The surface covered here is a mostly helical patch on a carrier domain-containing protein from Nocardia. Exposed hydrophobic side chains sit among acidic ones, and a neighboring loop adds more negative charge. The binder is an antibody Fv with a heavy chain (HC) and a light chain (LC).

Target sequence: MNRAEVVAEIFALIKRFLPEYEGGNDESISFTAAGVDSLTTVDLIVASESKFGVEIPDTELPKLTTVSDLADYVMQHESDESGAA

Starting Fv: VH: EVQLVQSGAEVKKPGESLRISCKGSGYTFSRYFIEWVRQMPGKGLEWMGDIQPRFSIINYSPSFQGHVTISADKSISTAYLQWSSLKASDTAMYYCARRLTAGRGPFGYWGQGTLVTVSS VL: DIVMTQTPLSLPVTPGEPASISCKSSQSLFYGFFDKDLLTWYLQKPGQSPQLLIYWASNRASGVPDRFSGSGSGTDFTLKISRVEAEDVGVYYCQNGLRNPYTFGQGTKLEIK

Predicted structure:
């Protein structure tokens, strides 16, 4: 998947969790500012790992505060697909 | 064969500190929330809070915020519930539970309970 | 807080007869990501820890006999036992699984009369 597709899929997940989501496609907004609470963030991260075939280490989780951060992580580790698979 | 084994019964006096434990086995401990549930003598179940060790997320029921501390040690697959100063009203059975699923989910596995008695 | 209200609070039943327990939540328990109502039922048998019976309103947990069934949506939920057996004695709790605090109902004590 290219980066634009990854971002679109993350927003699709957010909109499923939050049907009232009105933040558009601003990937730089924090999950907190977008109304995604900590439990929903857990659901989002777990769903993203499954959808994109990545595993996010505990040390990286605090750094992933925006859609952009999550997308960047996915792109960086999706390129290591043979090592992760 | 997921198992949650809790520490033994405690008899304490008001003002004393206490930490009780819940050790998980048969699964990857850090991937699942551990819940704490209080049952006062002759009463129903009350959710106290939980911890997701992987995400370092701790949530408290408003009724218990500031009264207890929830923590975990991933290296020994153990969650903790702690009081800095016990009250007689803390006399209860305390259960830990693990969610059935990694995210949002029902409490699928339960510890055997830890009876805490606080009396002068 | 989502208030969970169970009725009845005491349920004496003749063995072999059906039983029904109502649980009403003060707010919808629907969770769009799962497309499910996050209503959970537990049984606490005398002297035991609670055990999971039904989750997502209607899903039986592993090992739960098919005489137990859950139904309902939104704010109104029902647990049914088609034929009560002696081993079904205990206290039944419903629980909000949607949001903090994950409140329980008051419990329904099922007894053999």
């Amino acid at each position: 998947m290219n980066r634009a597709e990854v971002v679109a899929e993350i927003f699709a997940l957010i909109k499923r969790f939050l049907p009232e989501y009105e933040g558009g496609n601003d990937e730089s907004i924090s999950f907190t500012a977008a109304g995604v609470d900590s439990l929903t963030t857990v659901d989002l991260i777990v769903a993203s790992e499954s959808k994109f075939g990545v595993e996010i280490p505990d040390t990286e989780l605090p750094k992933l505060t925006t859609v952009s951060d999550l997308a960047d992580y996915v792109m960086q580790h999706e390129s290591d697909e043979s090592g992760a698979a | 064969e997921v198992q949650l084994v809790q520490s033994g019964a405690e008899v304490k006096k008001p003002g004393e500190s206490l930490r009780i434990s819940c050790k998980g086995s048969g699964y990857t401990f850090s991937r699942y929330f551990i819940e704490w549930v209080r049952q006062m003598p002759g009463k129903g179940l009350e959710w106290m809070g939980d911890i997701q060790p992987r995400f370092s997320i701790i949530n408290y029921s408003p009724s218990f915020q500031g009264h207890v501390t929830i923590s975990a040690d991933k290296s020994i697959s153990t969650a903790y519930l702690q009081w800095s100063s016990l009250k007689a009203s803390d006399t209860a059975m305390y259960y830990c539970a693990r969610r059935l699923t990694a995210g949002r989910g029902p409490f699928g596995y339960w510890g055997q309970g830890t009876l805490v008695t606080v009396s002068s | 807080d989502i208030v969970m209200t169970q009725t009845p609070l005491s349920l004496p039943v003749t063995p072999g007869e059906p039983a029904s327990i109502s649980c009403k939540s003060s707010q919808s328990l629907f969770y769009g990501f799962f497309d499910k109502d996050l209503l959970t039922w537990y049984l606490q048998k005398p002297g035991q820890s609670p055990q999971l019976l039904i989750y997502w309103a209607s899903n039986r947990a592993s090992g739960v006999p098919d005489r137990f069934s859950g139904s309902g949506s939104g704010t109104d939920f029902t647990l049914k036992i088609s034929r009560v057996e002696a081993e079904d004695v205990g206290v039944y709790y419903c629980q909000n699984g949607l949001r903090n605090p994950y409140t329980f109902g008051q419990g329904t004590k099922l007894e053999i009369k």

All structures and binding effects described here are computational predictions, not experimental findings. Numbering runs sequentially along each chain, and residues without an HC or LC label belong to the target.

At the start, HC F33 and HC F55 cover the hydrophobic residues L39, V42, I45 and L61, while HC R31, HC R54, HC K74 and HC R104 pair with acidic ones. CDR-L1 lies against R16 and F17. Each mutant is compared with the reference, the best design so far, beginning with this Fv.

## Mutant 1: HC F55Y and LC G32S

HC F55, in CDR-H2, rests against V42, I45 and L61, while LC G32, in CDR-L1, only grazes R16. Each substitution introduces a hydroxyl. Predicted binding is weaker. No reliable bound arrangement emerges, and this pair alone cannot show which change is responsible.

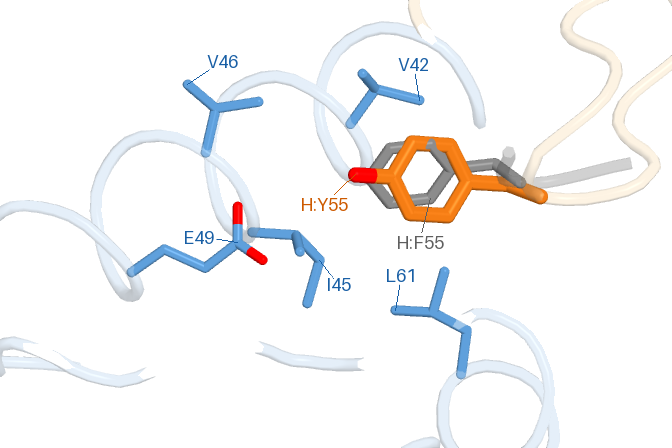
HC F55Y near V42, I45, V46, E49 and L61, with the old side chain gray, the new one orange and target residues blue. Dashes in these pictures mark polar contacts in a single prediction; only those that persist from model to model count as bonds in the text.

## Mutant 2: HC F33L and HC R54P

HC F33, in CDR-H1, covers L39 and V42. HC R54, in CDR-H2, forms salt bridges with E49 and D58, hydrogen-bonds to the I56 backbone and touches L61. Affinity is expected to stay about the same, so the reference is kept. Leucine reaches only L39, proline brushes D58, L61 and P62, and HC F55 loses I45. The contacts do not explain why these losses cost so little.

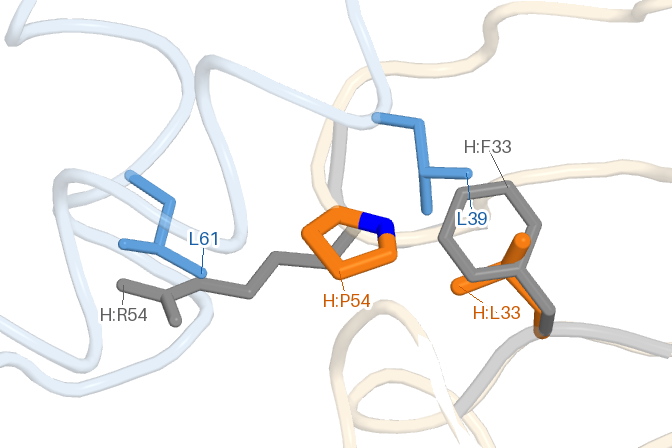
HC R54P and HC F33L near L39 and L61, with the old binder overlaid on the new pose.

## Mutant 3: HC F55I

A branched aliphatic side chain replaces the ring lying on V42, I45 and L61. Predicted binding is essentially unchanged, and the substitution is not adopted. Isoleucine contacts L61 and P62. HC R54 loses its bonds to E49 and I56 but settles against D58, HC F33 reaches S38, and HC R104 pairs with D37. The gains may offset the losses.

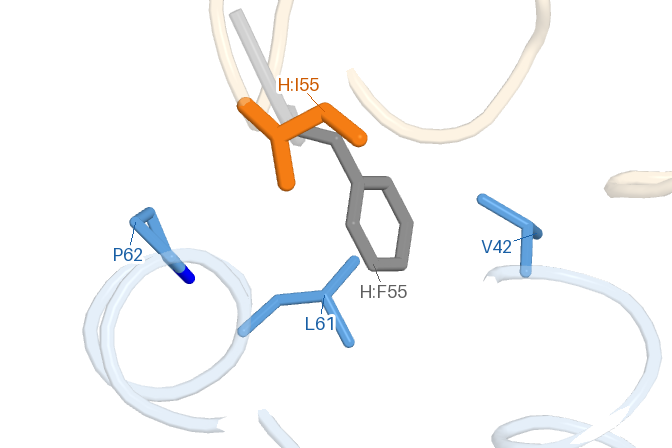
HC F55I near V42, L61 and P62, with the old binder overlaid on the new pose.

## Mutant 4: HC N59D

HC N59, in CDR-H2, makes marginal contact with S38. Converting its amide to a carboxylate is expected to reduce affinity. The mutant's contacts are uncertain, but added negative charge plausibly suits this acidic surface poorly.

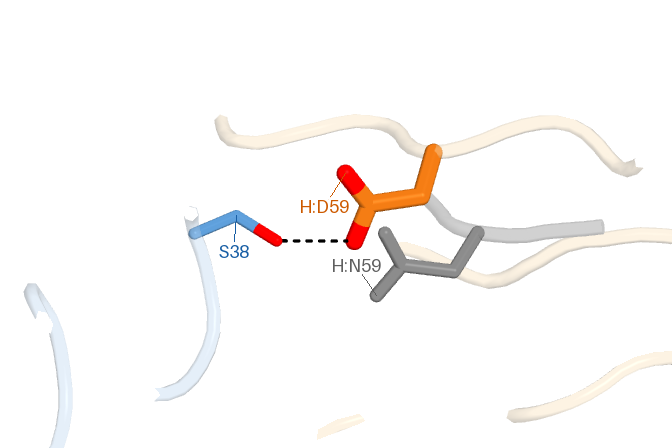
HC N59D beside S38.

## Mutant 5: HC F55Y

Tyrosine is now tested alone at the position facing V42, I45 and L61. It is predicted to destabilize the complex, so it could account for the result of mutant 1. There is no dependable pose to inspect. Since isoleucine is tolerated, the likely difficulty is fitting a longer, polar-tipped side chain into a hydrophobic site.

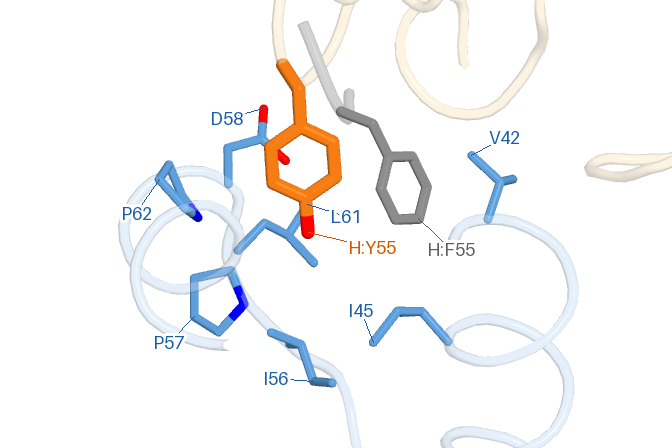
HC F55Y overlaid on the reference pose, among V42, I45, I56, P57, D58, L61 and P62.

## Mutant 6: HC G103S and HC R104M

In CDR-H3, HC G103 skims V42 and D43. HC R104 lies along L39, hydrogen-bonds to T40, and holds D43 through both a salt bridge and a backbone hydrogen bond. The mutant is expected to be a weaker binder, and its placement is unresolved. Methionine cannot form the salt bridge, a plausible cause, although serine may also contribute.

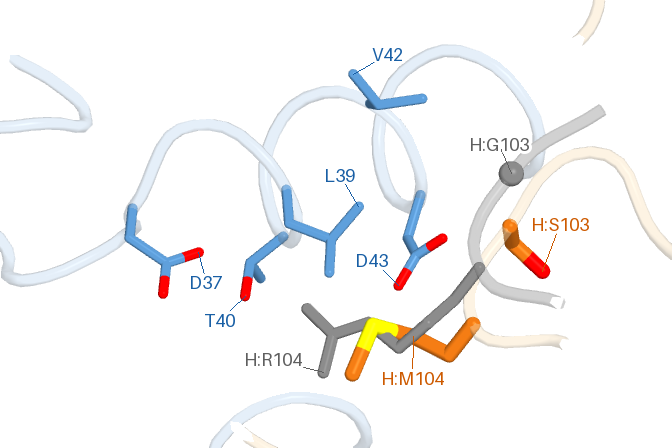
HC R104M and HC G103S near D37, L39, T40, V42 and D43.

## Mutant 7: LC G32W

The glycine that grazes R16 becomes the largest amino acid. Predicted binding is weaker, with no well-defined complex. The loop may lack room for a side chain here, or may need backbone angles that favor glycine.

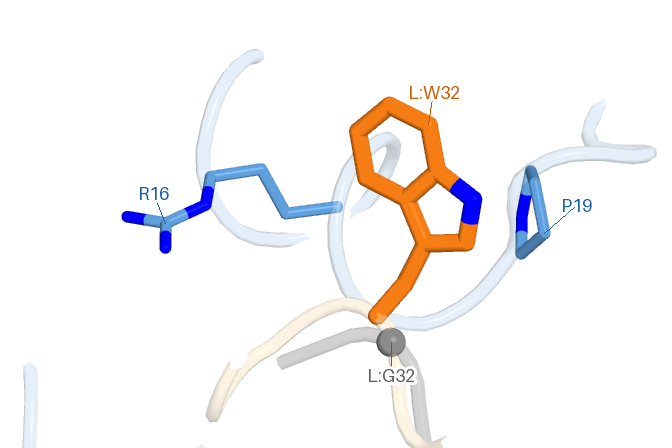
LC G32W near R16 and P19.

## Mutant 8: HC R104W

Tryptophan replaces the arginine that engages L39, T40 and D43. This single substitution is expected to reduce affinity. New contacts cannot be assigned, but the result suggests that hydrophobic bulk does not make up for a positive charge beside D43.

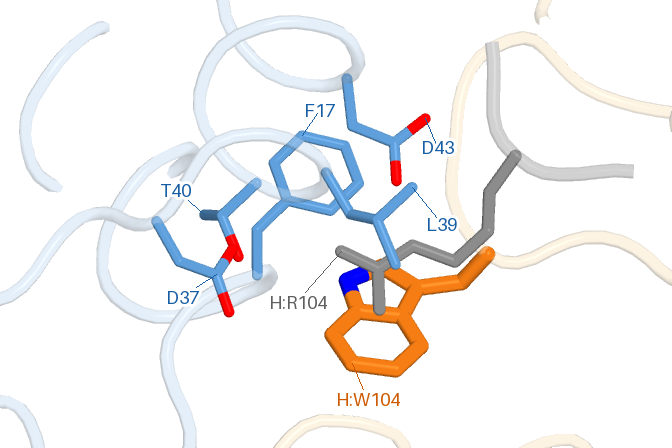
HC R104W near F17, D37, L39, T40 and D43.

## Mutant 9: HC T101I and HC R104P

HC T101, in CDR-H3, has no persistent target contact, whereas HC R104 touches L39, T40 and D43. Together the substitutions are predicted to destabilize the complex, leaving its geometry unclear. Proline lacks both a charge and a backbone NH, so it probably disrupts the hold on D43. The effect of isoleucine cannot be separated out.

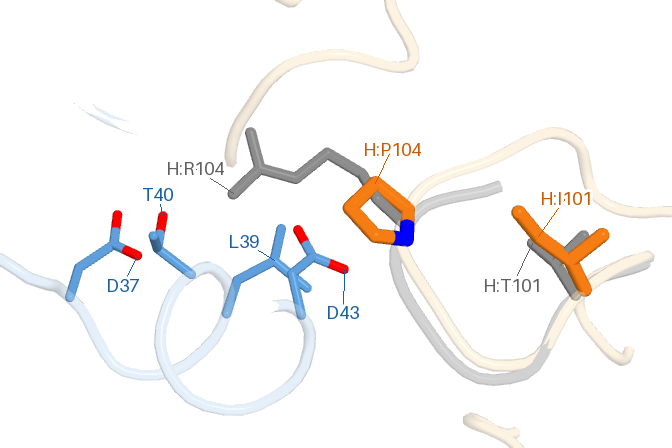
HC R104P and HC T101I overlaid on the reference pose, near D37, L39, T40 and D43.

## Mutant 10: HC A102L and LC G32F

Two small residues grow: HC A102, which lightly touches V42 from CDR-H3, and LC G32, at the edge of R16. A weaker binder is expected. No trustworthy pose is available, though crowding at either site is possible and would agree with mutant 7.

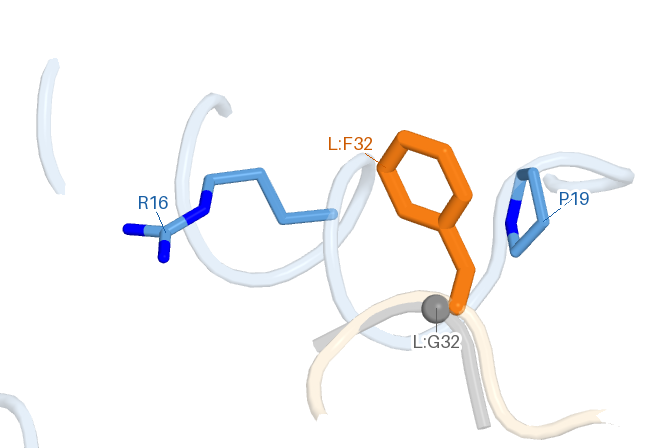
LC G32F near R16 and P19.

## Mutant 11: LC F33G

LC F33, in CDR-L1, lies against L13, R16 and F17 and makes a backbone hydrogen bond to R16. Removing its side chain is expected to enhance affinity greatly, and this mutant becomes the reference. Glycine makes only glancing contact with R16, F17 and P19, so the contacts do not explain the gain. Perhaps the ring imposes an awkward fit that a more flexible loop avoids.

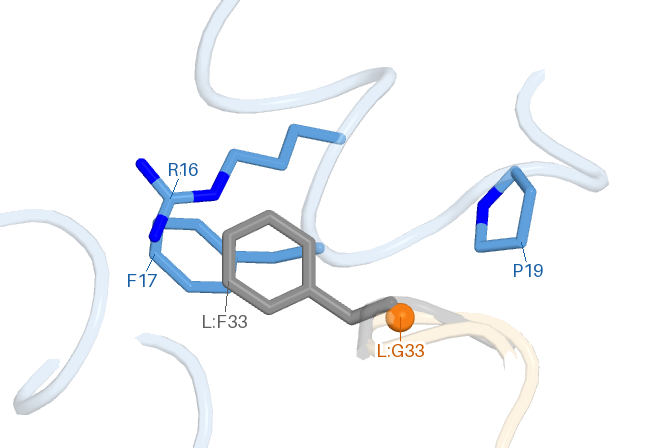
LC F33G near R16, F17 and P19, with the old binder overlaid on the new pose.

## Mutant 12: HC G103Y and LC F34L

HC G103 sits just within reach of V42 and D43, and LC F34, in CDR-L1, leans on F17. Predicted binding is much weaker than for the new reference, and no convincing pose is found. Tyrosine may collide with the target helix, leucine may fit F17 less well, or both.

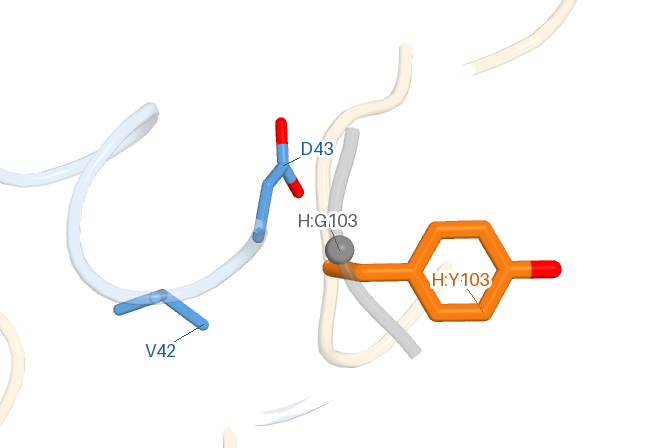
HC G103Y beside V42 and D43.

## Mutant 13: HC I57L and HC G103A

HC I57, in CDR-H2, contacts S38, while HC G103 skims V42 and D43. These conservative substitutions are predicted to stabilize the complex, and both join LC F33G in the reference. Leucine keeps the S38 contact, alanine nestles against D43 and V46, and LC Y31 gains packing with D43. The added methyl may fill a small gap, although neither substitution is tested alone.

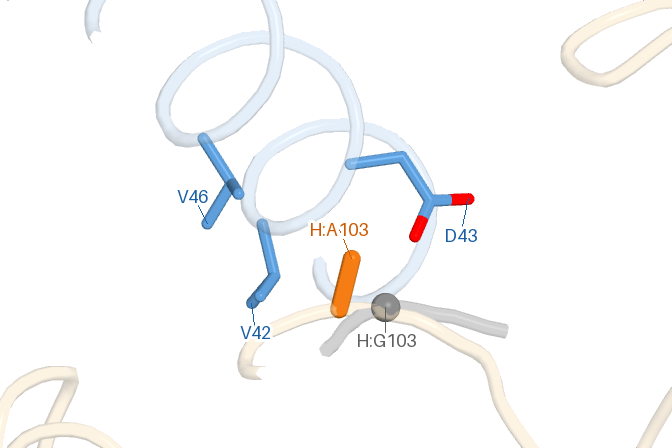
HC G103A beside V42, D43 and V46.

## Mutant 14: HC F33L

The ring spanning L39 and V42 again becomes leucine, this time as the only substitution. The mutant is expected to be a much weaker binder. Leucine keeps L39 but loses V42, and packing also disappears between HC A102 and V46 and between LC Y31 and D43. A new hydrogen bond from HC N59 to S38 and closer contact of LC Y102 with L39 apparently do not compensate.

The ring seems to support the surrounding fit in this reference. Mutant 2 carries the same substitution with little net effect, so its cost probably depends on the rest of the sequence.

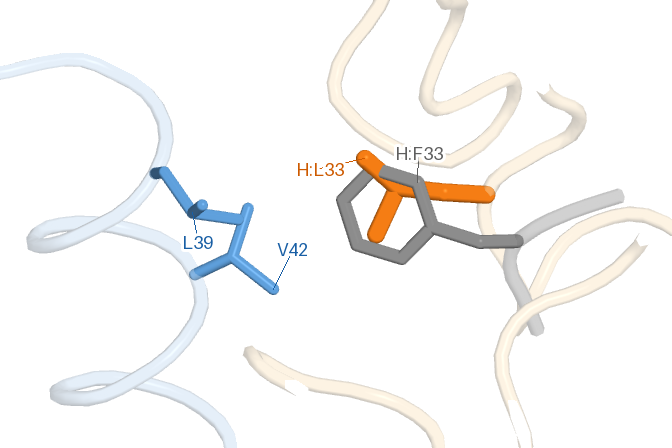
HC F33L beside L39 and V42.

## Mutant 15: HC R104D

This substitution reverses the charge of the residue that meets L39, T40 and D43. It is expected to reduce affinity sharply. The bound geometry is undetermined, but a short carboxylate would probably forfeit arginine's reach and repel D43.

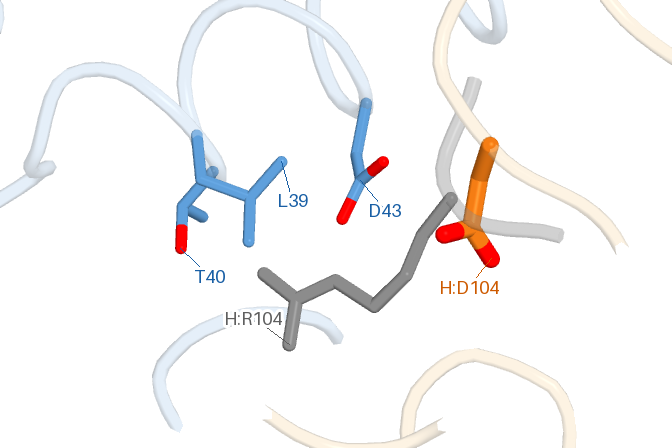
HC R104D overlaid on the reference pose, near L39, T40 and D43.

## Mutant 16: HC R99N and LC Y102F

HC R99, in CDR-H3, and LC Y102, in CDR-L3, each only brush L39 in the reference. One loses a charge and the other a hydroxyl. Predicted binding is stronger, and both substitutions are carried forward. Asparagine makes no lasting target contact and phenylalanine still just grazes L39, but HC R104 and LC F34 now press against D43. The benefit may come indirectly from how the loops settle, and cannot be assigned to either change alone.

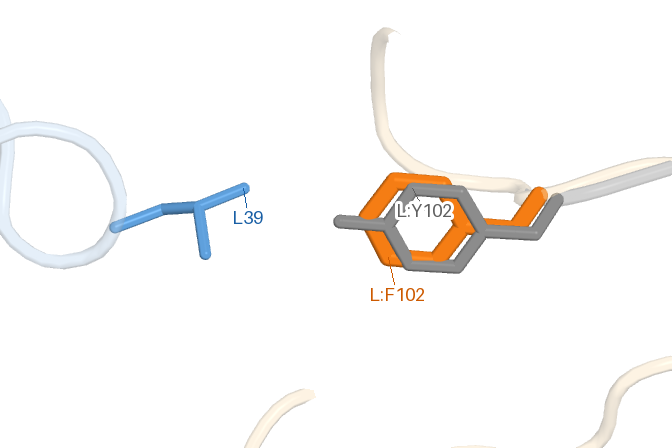
LC Y102F beside L39.

## Mutant 17: HC R104H

HC R104 now lies against both L39 and D43, while retaining its salt bridge to D43 and its hydrogen bonds to T40 and D43. Histidine is predicted to destabilize the complex severely. It keeps the L39 contact and a hydrogen bond to D43, but loses the salt bridge and the bond to T40. Among other shifts, links from HC S30 to D58 and from HC R31 to E49 disappear. Being shorter and mostly neutral, histidine probably cannot do arginine's work.

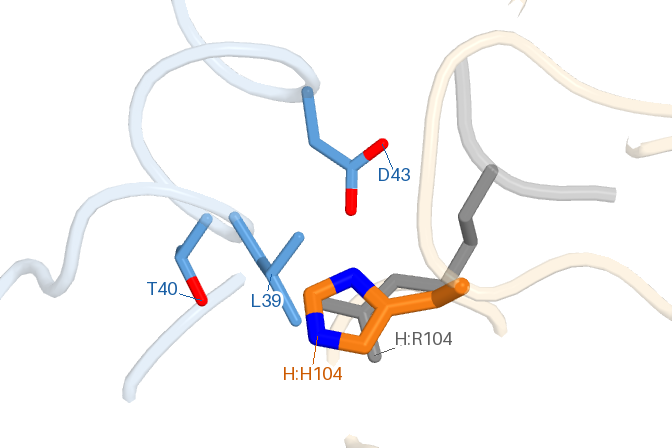
HC R104H near L39, T40 and D43.

## Mutant 18: HC F33L and LC F34L

Leucines replace HC F33, which covers L39 and V42, and LC F34, which meets F17 and D43. Predicted binding is far weaker. Neither leucine holds a steady target contact, and HC R104 loses its backbone hydrogen bond to D43, although HC R54 gains a salt bridge with D58. The rings probably provide reach that leucine lacks here. HC F33L is already costly in mutant 14, so the share due to LC F34L is unknown.

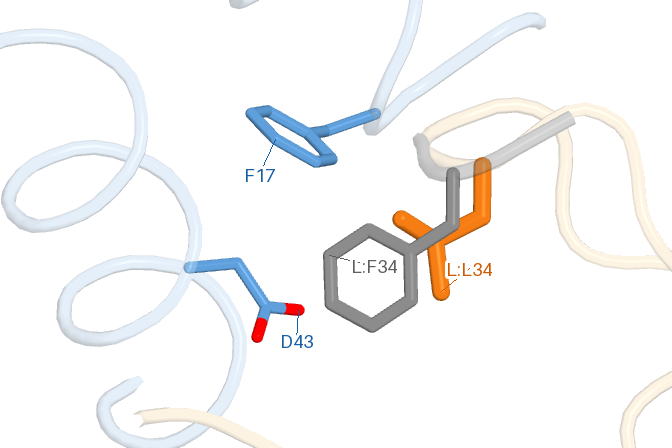
LC F34L beside F17 and D43.

## The final design and what the target favors

The best design is mutant 16, which combines HC I57L, HC R99N, HC G103A, LC F33G and LC Y102F. It is expected to be a much stronger binder than the starting Fv, and its interface is modelled with confidence.

Final Fv: VH: EVQLVQSGAEVKKPGESLRISCKGSGYTFSRYFIEWVRQMPGKGLEWMGDIQPRFSLINYSPSFQGHVTISADKSISTAYLQWSSLKASDTAMYYCARNLTAARGPFGYWGQGTLVTVSS VL: DIVMTQTPLSLPVTPGEPASISCKSSQSLFYGGFDKDLLTWYLQKPGQSPQLLIYWASNRASGVPDRFSGSGSGTDFTLKISRVEAEDVGVYYCQNGLRNPFTFGQGTKLEIK

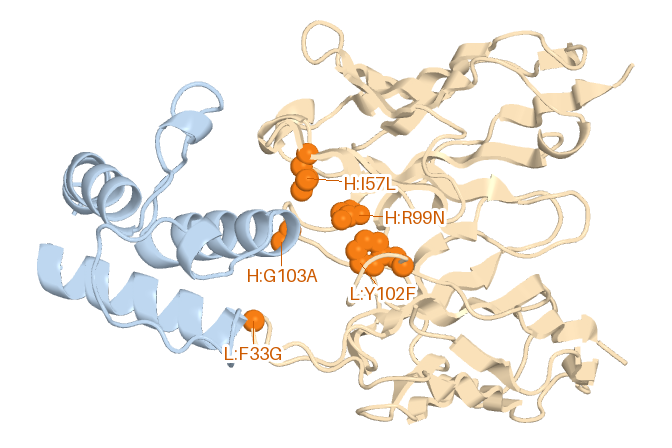
The final complex, with the target pale blue, the binder pale orange and side chains that differ from the start as orange spheres.

The predictions favor positive charge facing the target's acidic residues. The clearest case is arginine at HC 104, which engages L39, T40 and D43 together; every mutant that replaces it has weaker predicted binding. HC R31 pairs with E49 and E55, HC R54 with E49, and framework HC K74 with D58, though none of these is shown to be essential.

On the hydrophobic surface, they favor phenylalanine at HC 33 over L39 and V42, and a nonpolar side chain at HC 55 near L61. Aromatic LC Y31 and LC F34 meet F17 and D43. Small residues complete the fit, with glycine at LC 32 and LC 33, the latter hydrogen-bonding to R16 through its backbone, and alanine at HC 102 and HC 103 against V46. HC L57, HC N99 and LC F102 are supported only as members of paired substitutions.

The predictions argue against acidic residues at HC 59 or HC 104, a hydroxyl on the HC 55 ring, and leucine at HC 33 in the later designs. They also discourage bulk at LC 32 and, less certainly, at HC 102 and HC 103.